The target is a DUF2853 family protein from Bartonella.

Target sequence: MTNDLADIKLYDPNPDEAAIERLRHRLALVMKKQDASLVATSDPQELERVEKWVQDILGADEQSAKRSVLKVANMMSGDRRKSRMTFYYLIARQLNALHKI

Starting nanobody, numbered sequentially along the chain: EVQLVESGGGLVQPGRSLTLSCAASGSVNINYPMGWYRQAPGKQRELVAAIGVFGTKYADSVKGRFTISRDNAKNSIYLQMNSLRPEDTALYYCARAVRLEGPTIYWGQGTQVTVSS

Co-folded model of the target and the binder:
Amino acid sequence: MTNDLADIKLYDPNPDEAAIERLRHRLALVMKKQDASLVATSDPQELERVEKWVQDILGADEQSAKRSVLKVANMMSGDRRKSRMTFYYLIARQLNALHKI
Amino acid sequence: EVQLVESGGGLVQPGRSLTLSCAASGSVNINYPMGWYRQAPGKQRELVAAIGVFGTKYADSVKGRFTISRDNAKNSIYLQMNSLRPEDTALYYCARAVRLEGPTIYWGQGTQVTVSS
């Protein structure tokens, strides 16, 4: 049973709860699929999909999107099961772009 | 089990300084933040300072006066408290995020800081 707020707090101790709610709404369609709640950071196609979302939604250029996705994947390398909500939140946090969600 | 041991609290006059220390034991993910919280009588526990992968964060009431730092080799964090005020009087807790059966925050026992004339 995953609590998105509690999971995000493992990395950001004072998270933007309004941004979490907006993100949950944006990702609702994606997360309806089984196993879509997790991100496979070893899968290049998965990372490319995330990079596209970062560019489309957060307005980042391609290189900034690639760097932020890799940086957050590394931050979460100690977590075997990587929550999609947490992954996307931390990318937006890293880019100072939580307001764009 | 993660254990957190705070030290450095005490009674000091306004305008003076204290350094709080917190040592963490156990296996820890270095990318999880650690922080200091405080609770004054009759008030809710509030974040004072945190340090993690996104850098440092401070409560507005302590910015410019308090500094958090971290020594990963000693698995420790510190809170340098300068220009102490009576309103800083509180029980100060070290906190660390961990993953057990799910996300959890571990708390120390607290160290008392009293700022009084």
């Amino acid at each position: 049973m995953t609590n998105d707020l509690a999971d995000i707090k493992l990395y950001d101790p004072n998270p933007d709860e309004a941004a979490i709610e907006r993100l949950r709404h944006r990702l609702a369609l994606v997360m309806k699929k089984q196993d879509a709640s997790l991100v496979a950071t070893s899968d290049p196609q998965e990372l490319e999909r995330v990079e596209k979302w970062v560019q489309d939604i957060l307005g980042a250029d391609e290189q900034s999107a690639k760097r932020s996705v890799l940086k957050v994947a590394n931050m979460m390398s100690g977590d075997r099961r990587k929550s999609r909500m947490t992954f996307y939140y931390l990318i937006a946090r890293q880019l100072n772009a939580l307001h764009k969600i | 089990e993660v254990q957190l041991v705070e030290s450095g609290g005490g009674l000091v006059q306004p305008g003076r300084s204290l350094t709080l220390s917190c040592a963490a034991s156990g296996s820890v993910n270095i990318n999880y933040p650690m922080g200091w919280y405080r609770q004054a009588p009759g008030k809710q526990r509030e974040l004072v300072a945190a340090i993690g992968v996104f850098g440092t964060k401070y409560a507005d009431s302590v910015k410019g006066r308090f500094t958090i730092s971290r020594d990963n080799a000693k698995n420790s964090i510190y809170l340098q408290m300068n220009s102490l005020r009576p309103e800083d009087t509180a029980l100060y807790y070290c906190a660390r995020a961990v993953r057990l059966e799910g996300p959890t925050i571990y708390w120390g026992q607290g160290t008392q800081v009293t700022v009084s004339s």

All structures here, and all verdicts on binding, are computed rather than measured.

Problem: Were the binder to carry P33M in CDR1, how would it fare relative to the starting design?

Solution: Predicted to fare better. Proline rests against target L10, Y11 and P13. Methionine keeps the P13 contact and forms a backbone-to-backbone hydrogen bond with L10, plausibly because it has the amide hydrogen that proline lacks. This variant becomes the working design.

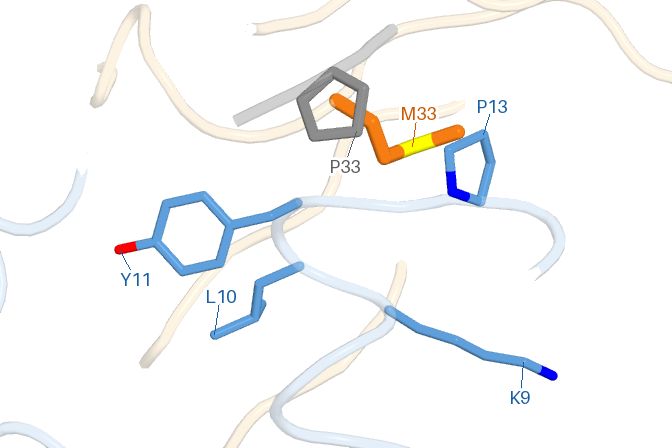
P33M beside target K9, L10, Y11 and P13, with the old side chain gray, the new one orange and target residues blue. The close-ups each come from a single predicted structure, whose polar contacts are dashed; the discussion ignores those that don't recur across predictions.

Problem: Give a verdict on Y32Q in CDR1: tighter, looser or the same?

Solution: Looser, as modelled. Tyrosine lies against target L10, Y11 and D79 and hydrogen-bonds to D79. Glutamine bonds to both Y11 and D79 but leaves L10, suggesting that polar contacts cannot replace the ring's packing. Y32 stays.

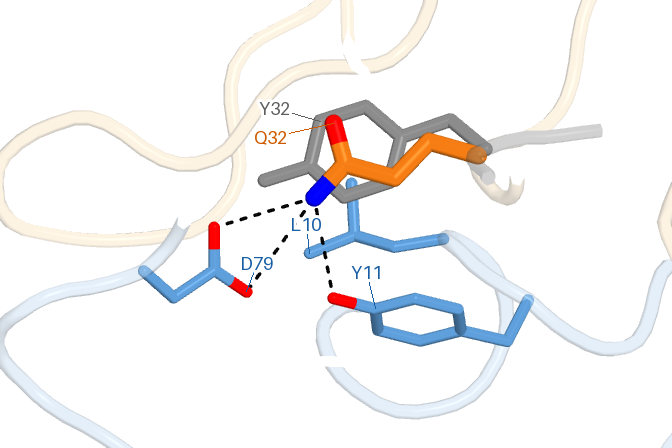
Y32Q with target L10, Y11 and D79.

Problem: Is N31V+R99N, in CDR1 and CDR3, predicted to strengthen or weaken binding?

Solution: Predicted to weaken it greatly. Binder N31 hydrogen-bonds to the backbone of target M75, and R99 forms salt bridges with target D7 and D79. Valine's side chain cannot hydrogen-bond and asparagine is uncharged, so either loss could matter. The variant cannot be placed reliably on the target and is dropped.

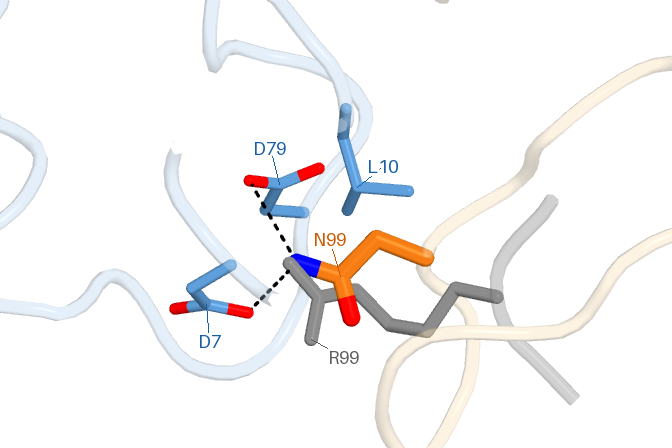
R99N with target D7, L10 and D79.

Problem: Any binding penalty or bonus from V53L+P103T, in CDR2 and CDR3?

Solution: A predicted penalty. Leucine preserves valine's contact with target M75 and adds a backbone hydrogen bond to target Y11. Proline, however, sits against target A6, D7 and L10, whereas threonine only grazes A6 and L10. Loosening against this helix may explain the cost, though neither mutation is tested alone. Neither is kept.

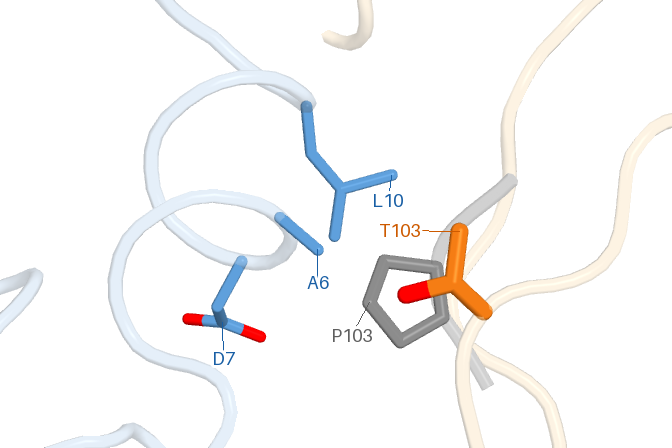
P103T with target A6, D7 and L10.

Problem: In brief, what is the expected effect of A97I in CDR3?

Solution: Expected to diminish binding. Both side chains touch target L10, but with isoleucine, binder P103 loses target D7 and L10, and binder M33 loses target P13. The extra bulk may push neighbouring contacts apart, and alanine is retained.

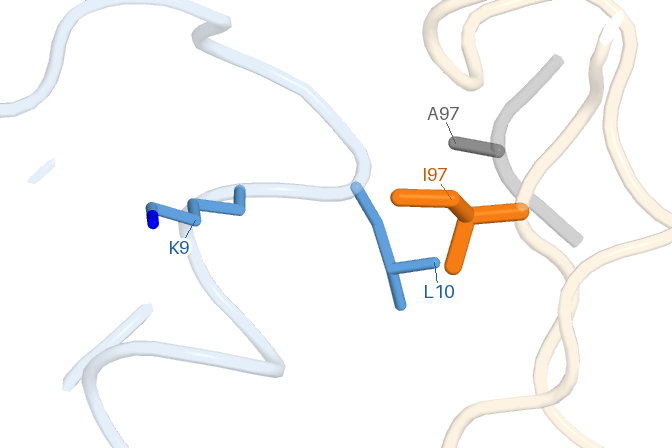
A97I with target K9 and L10.

Problem: How would a binder carrying N31D+R99K compare with the working design?

Solution: Predicted to fare worse. Lysine preserves the salt bridges to target D7 and D79 and adds a hydrogen bond to the backbone of target R81. Yet binder Y32 loses its hold on D79, and aspartate 31 trades the bond to target M75 for contact with target Y11. Keeping the charge at 99 apparently does not protect the surrounding network. The pair is set aside.

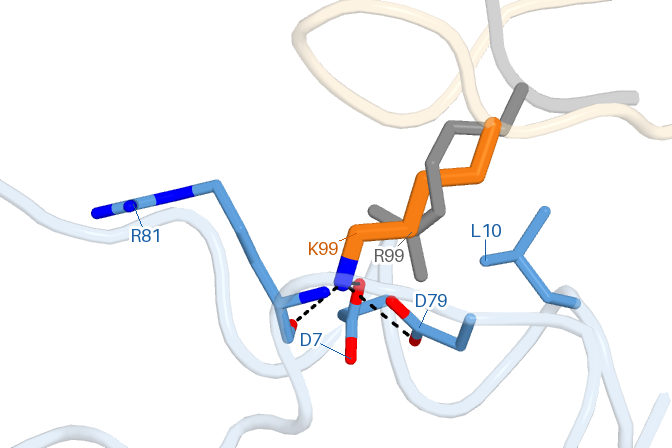
R99K with target D7, L10, D79 and R81.

Problem: Tighter, looser or the same with N31Y+V53G?

Solution: Tighter, by prediction. Tyrosine gives up asparagine's bond to the backbone of target M75, instead lying against M75 and hydrogen-bonding to target N74. Glycine surrenders most of valine's contact with M75, while binder F54 gains one. A smaller residue at 53 may let the rings gather around the methionine, but the credit cannot be divided. Both mutations join the working design.

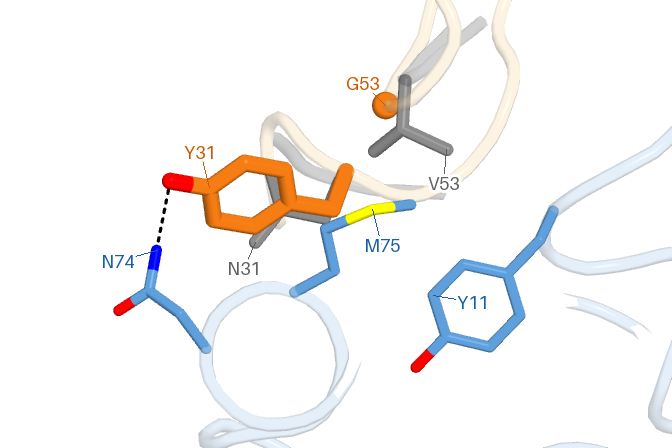
N31Y+V53G with target Y11, N74 and M75.

Problem: Should F54S+P103W, in CDR2 and CDR3, strengthen or weaken binding?

Solution: Predicted to weaken it sharply. Binder F54 nestles among target M75, L90, R93 and Q94, and P103 meets target A6, D7 and L10. Serine removes a large nonpolar surface, while tryptophan may crowd the helix. These remain inferences, since no trustworthy bound arrangement emerges. The working design stands.

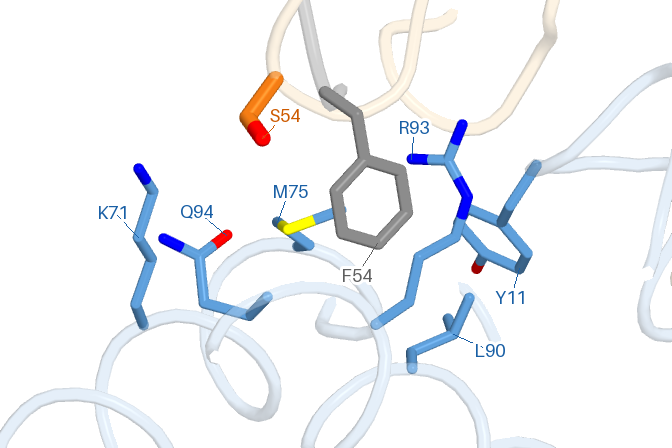
F54S laid onto the working design's pose, with target Y11, K71, M75, L90, R93 and Q94.

Problem: Does F54G+V98M, in CDR2 and CDR3, bring a binding penalty or a bonus?

Solution: A heavy predicted penalty. Binder V98 only brushes target L10, whereas F54 fills the patch around target M75 and L90. Removing the ring is the likelier cause, but the new complex is too uncertain to inspect, and methionine could contribute. Both mutations are discarded.

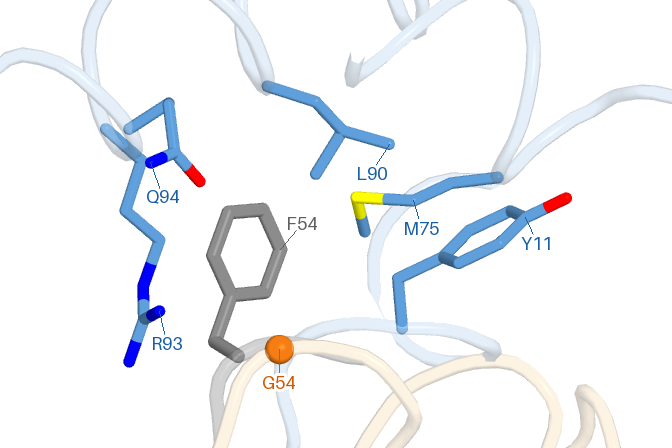
F54G laid onto the working design's pose, with target Y11, M75, L90, R93 and Q94.

Problem: What effect on binding is expected from Y32I?

Solution: Expected to diminish it greatly. Isoleucine still contacts target L10 and Y11 but cannot hydrogen-bond to target D79. The binder shifts, and its Y31 loses target N74 while its M33 loses target P13. Taken with Y32Q, this suggests that the position needs both nonpolar bulk and a polar tip. Tyrosine remains.

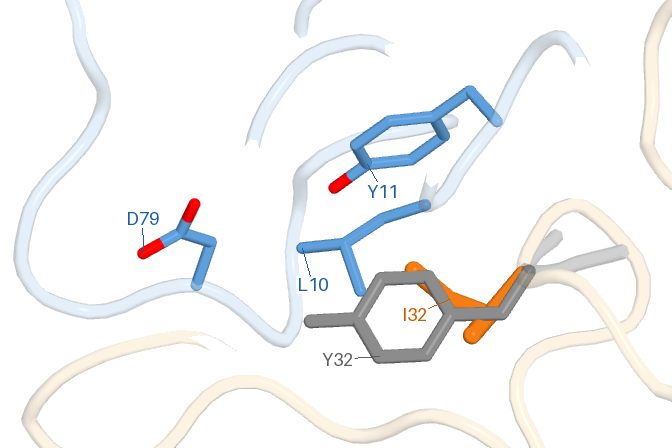
Y32I with target L10, Y11 and D79.

Problem: Were the binder to carry Y31W+P103H, how would it fare?

Solution: Predicted to be on par with the working design. Tryptophan loses the hydrogen bond to target N74 but covers target Y11 as well as M75. Histidine meets target K9 and L10 in place of proline's A6, D7 and L10. The exchanges may each be tolerated or may cancel out, and they are not carried forward.

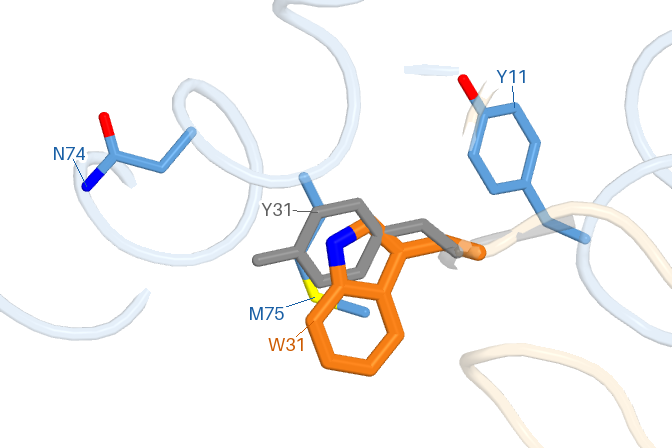
Y31W with target Y11, N74 and M75.

Problem: What is the verdict on Y32R+R99L: tighter, looser or the same?

Solution: Far looser, as computed. In the working design, binder Y32 and R99 both engage target D79, and R99 also pairs with target D7. Leucine cannot form salt bridges, and an arginine at 32 apparently does not compensate. The variant has no dependable placement on the target and is dropped.

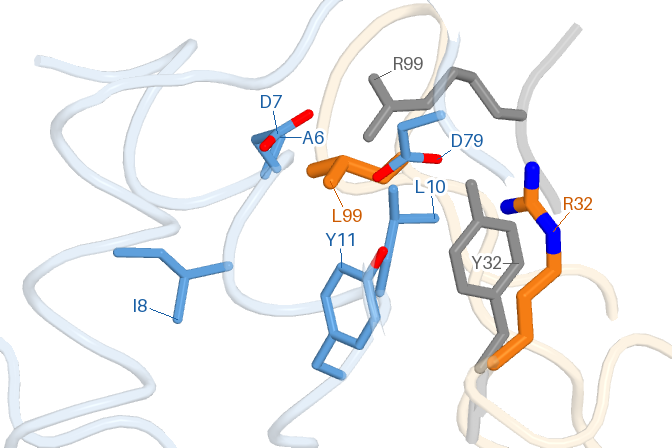
Y32R+R99L laid onto the working design's pose, with target A6, D7, I8, L10, Y11 and D79.

Problem: Is F54T+R99S predicted to strengthen or weaken binding?

Solution: Predicted to weaken it severely. Small polar residues replace both the ring against target M75 and L90 and the charge facing target D7 and D79. This plausibly removes anchors from both CDR2 and CDR3, although the new contacts cannot be modelled with confidence. The working design is unchanged.

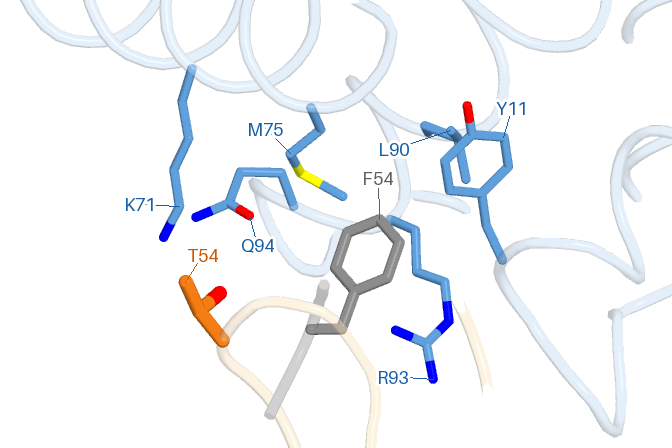
F54T laid onto the working design's pose, with target Y11, K71, M75, L90, R93 and Q94.

Problem: Any binding penalty or bonus from M33V+K57N, in CDR1 and CDR2?

Solution: A predicted bonus. Valine keeps the backbone bond to target L10 and extends the packing from P13 alone to the whole stretch from L10 to P13. Lysine 57 sits near the similarly charged target R93, whereas asparagine hydrogen-bonds to the backbone of target P13 and touches P13 and N14. A closer fit and relief of repulsion may both help. The pair enters the working design.

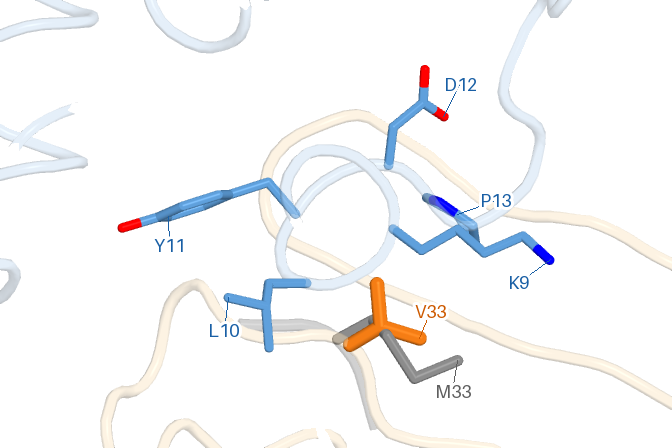
M33V with target K9, L10, Y11, D12 and P13.

Problem: Briefly, what is the expected effect of I51V+P103A, in CDR2 and CDR3?

Solution: Expected to leave binding about the same. Binder position 51 hardly reaches target P13 with either side chain, and alanine matches proline's current contacts with target A6 and L10. The proline ring thus seems dispensable, but with no gain, neither mutation is adopted.

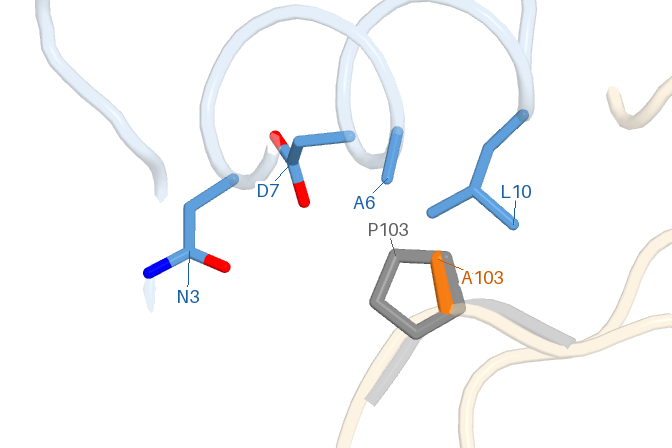
P103A with target N3, A6, D7 and L10.

Problem: How would R99I fare relative to the working design?

Solution: Predicted to fare worse. Isoleucine keeps arginine's contact with target L10 but forfeits the salt bridges to target D7 and D79. Because the mutation comes alone, it is the clearest sign that charge pairing matters here. R99 stays.

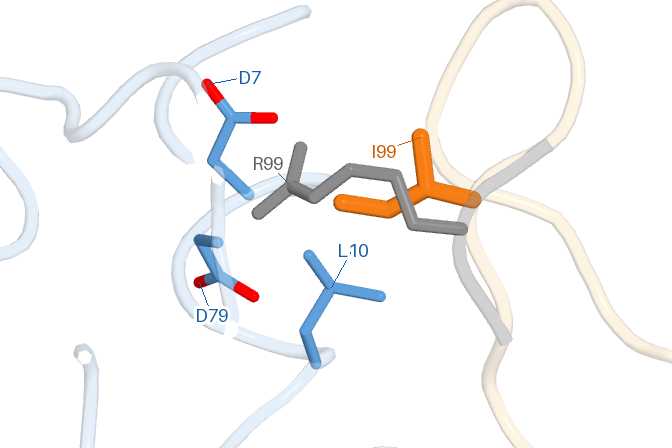
R99I with target D7, L10 and D79.

The best design overall carries N31Y+P33V+V53G+K57N. Its interface is modelled with confidence, and it is predicted to bind far better than the starting nanobody.

Final sequence: EVQLVESGGGLVQPGRSLTLSCAASGSVNIYYVMGWYRQAPGKQRELVAAIGGFGTNYADSVKGRFTISRDNAKNSIYLQMNSLRPEDTALYYCARAVRLEGPTIYWGQGTQVTVSS

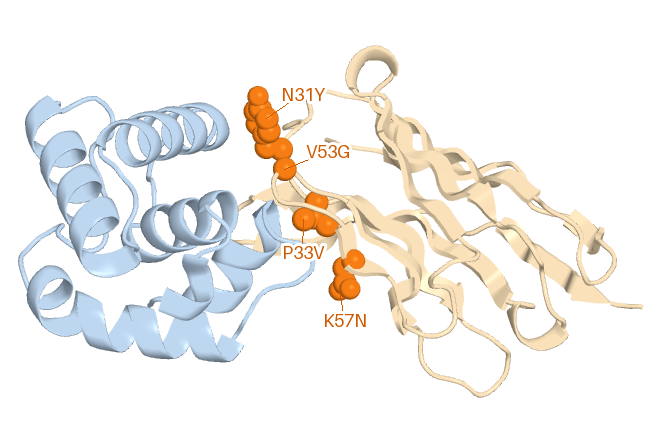
The final complex, with the target pale blue, the binder pale orange and side chains that differ from the start as orange spheres.

The predictions favor a binder anchored by positions 32, 54 and 99. Tyrosine at 32 covers target L10 and Y11 while hydrogen-bonding to D79. Phenylalanine at 54 fills the patch around target V72, M75 and L90, although its replacements are tested only alongside other mutations. Arginine at 99 pairs with target D7 and D79.

Around these anchors, the predictions favor a nonpolar residue at 33 whose backbone can bond to target L10, with valine there accompanied by a neutral, polar asparagine at 57. They also favor an aromatic residue at 31 against target M75, paired with glycine at 53. Alanine suits 97, and proline or alanine suits 103. They argue against proline at 33, extra bulk at 97, small residues at 54, an uncharged residue at 99, giving up either the packing or the hydrogen bond at 32 and, more tentatively, a positive charge near target R93.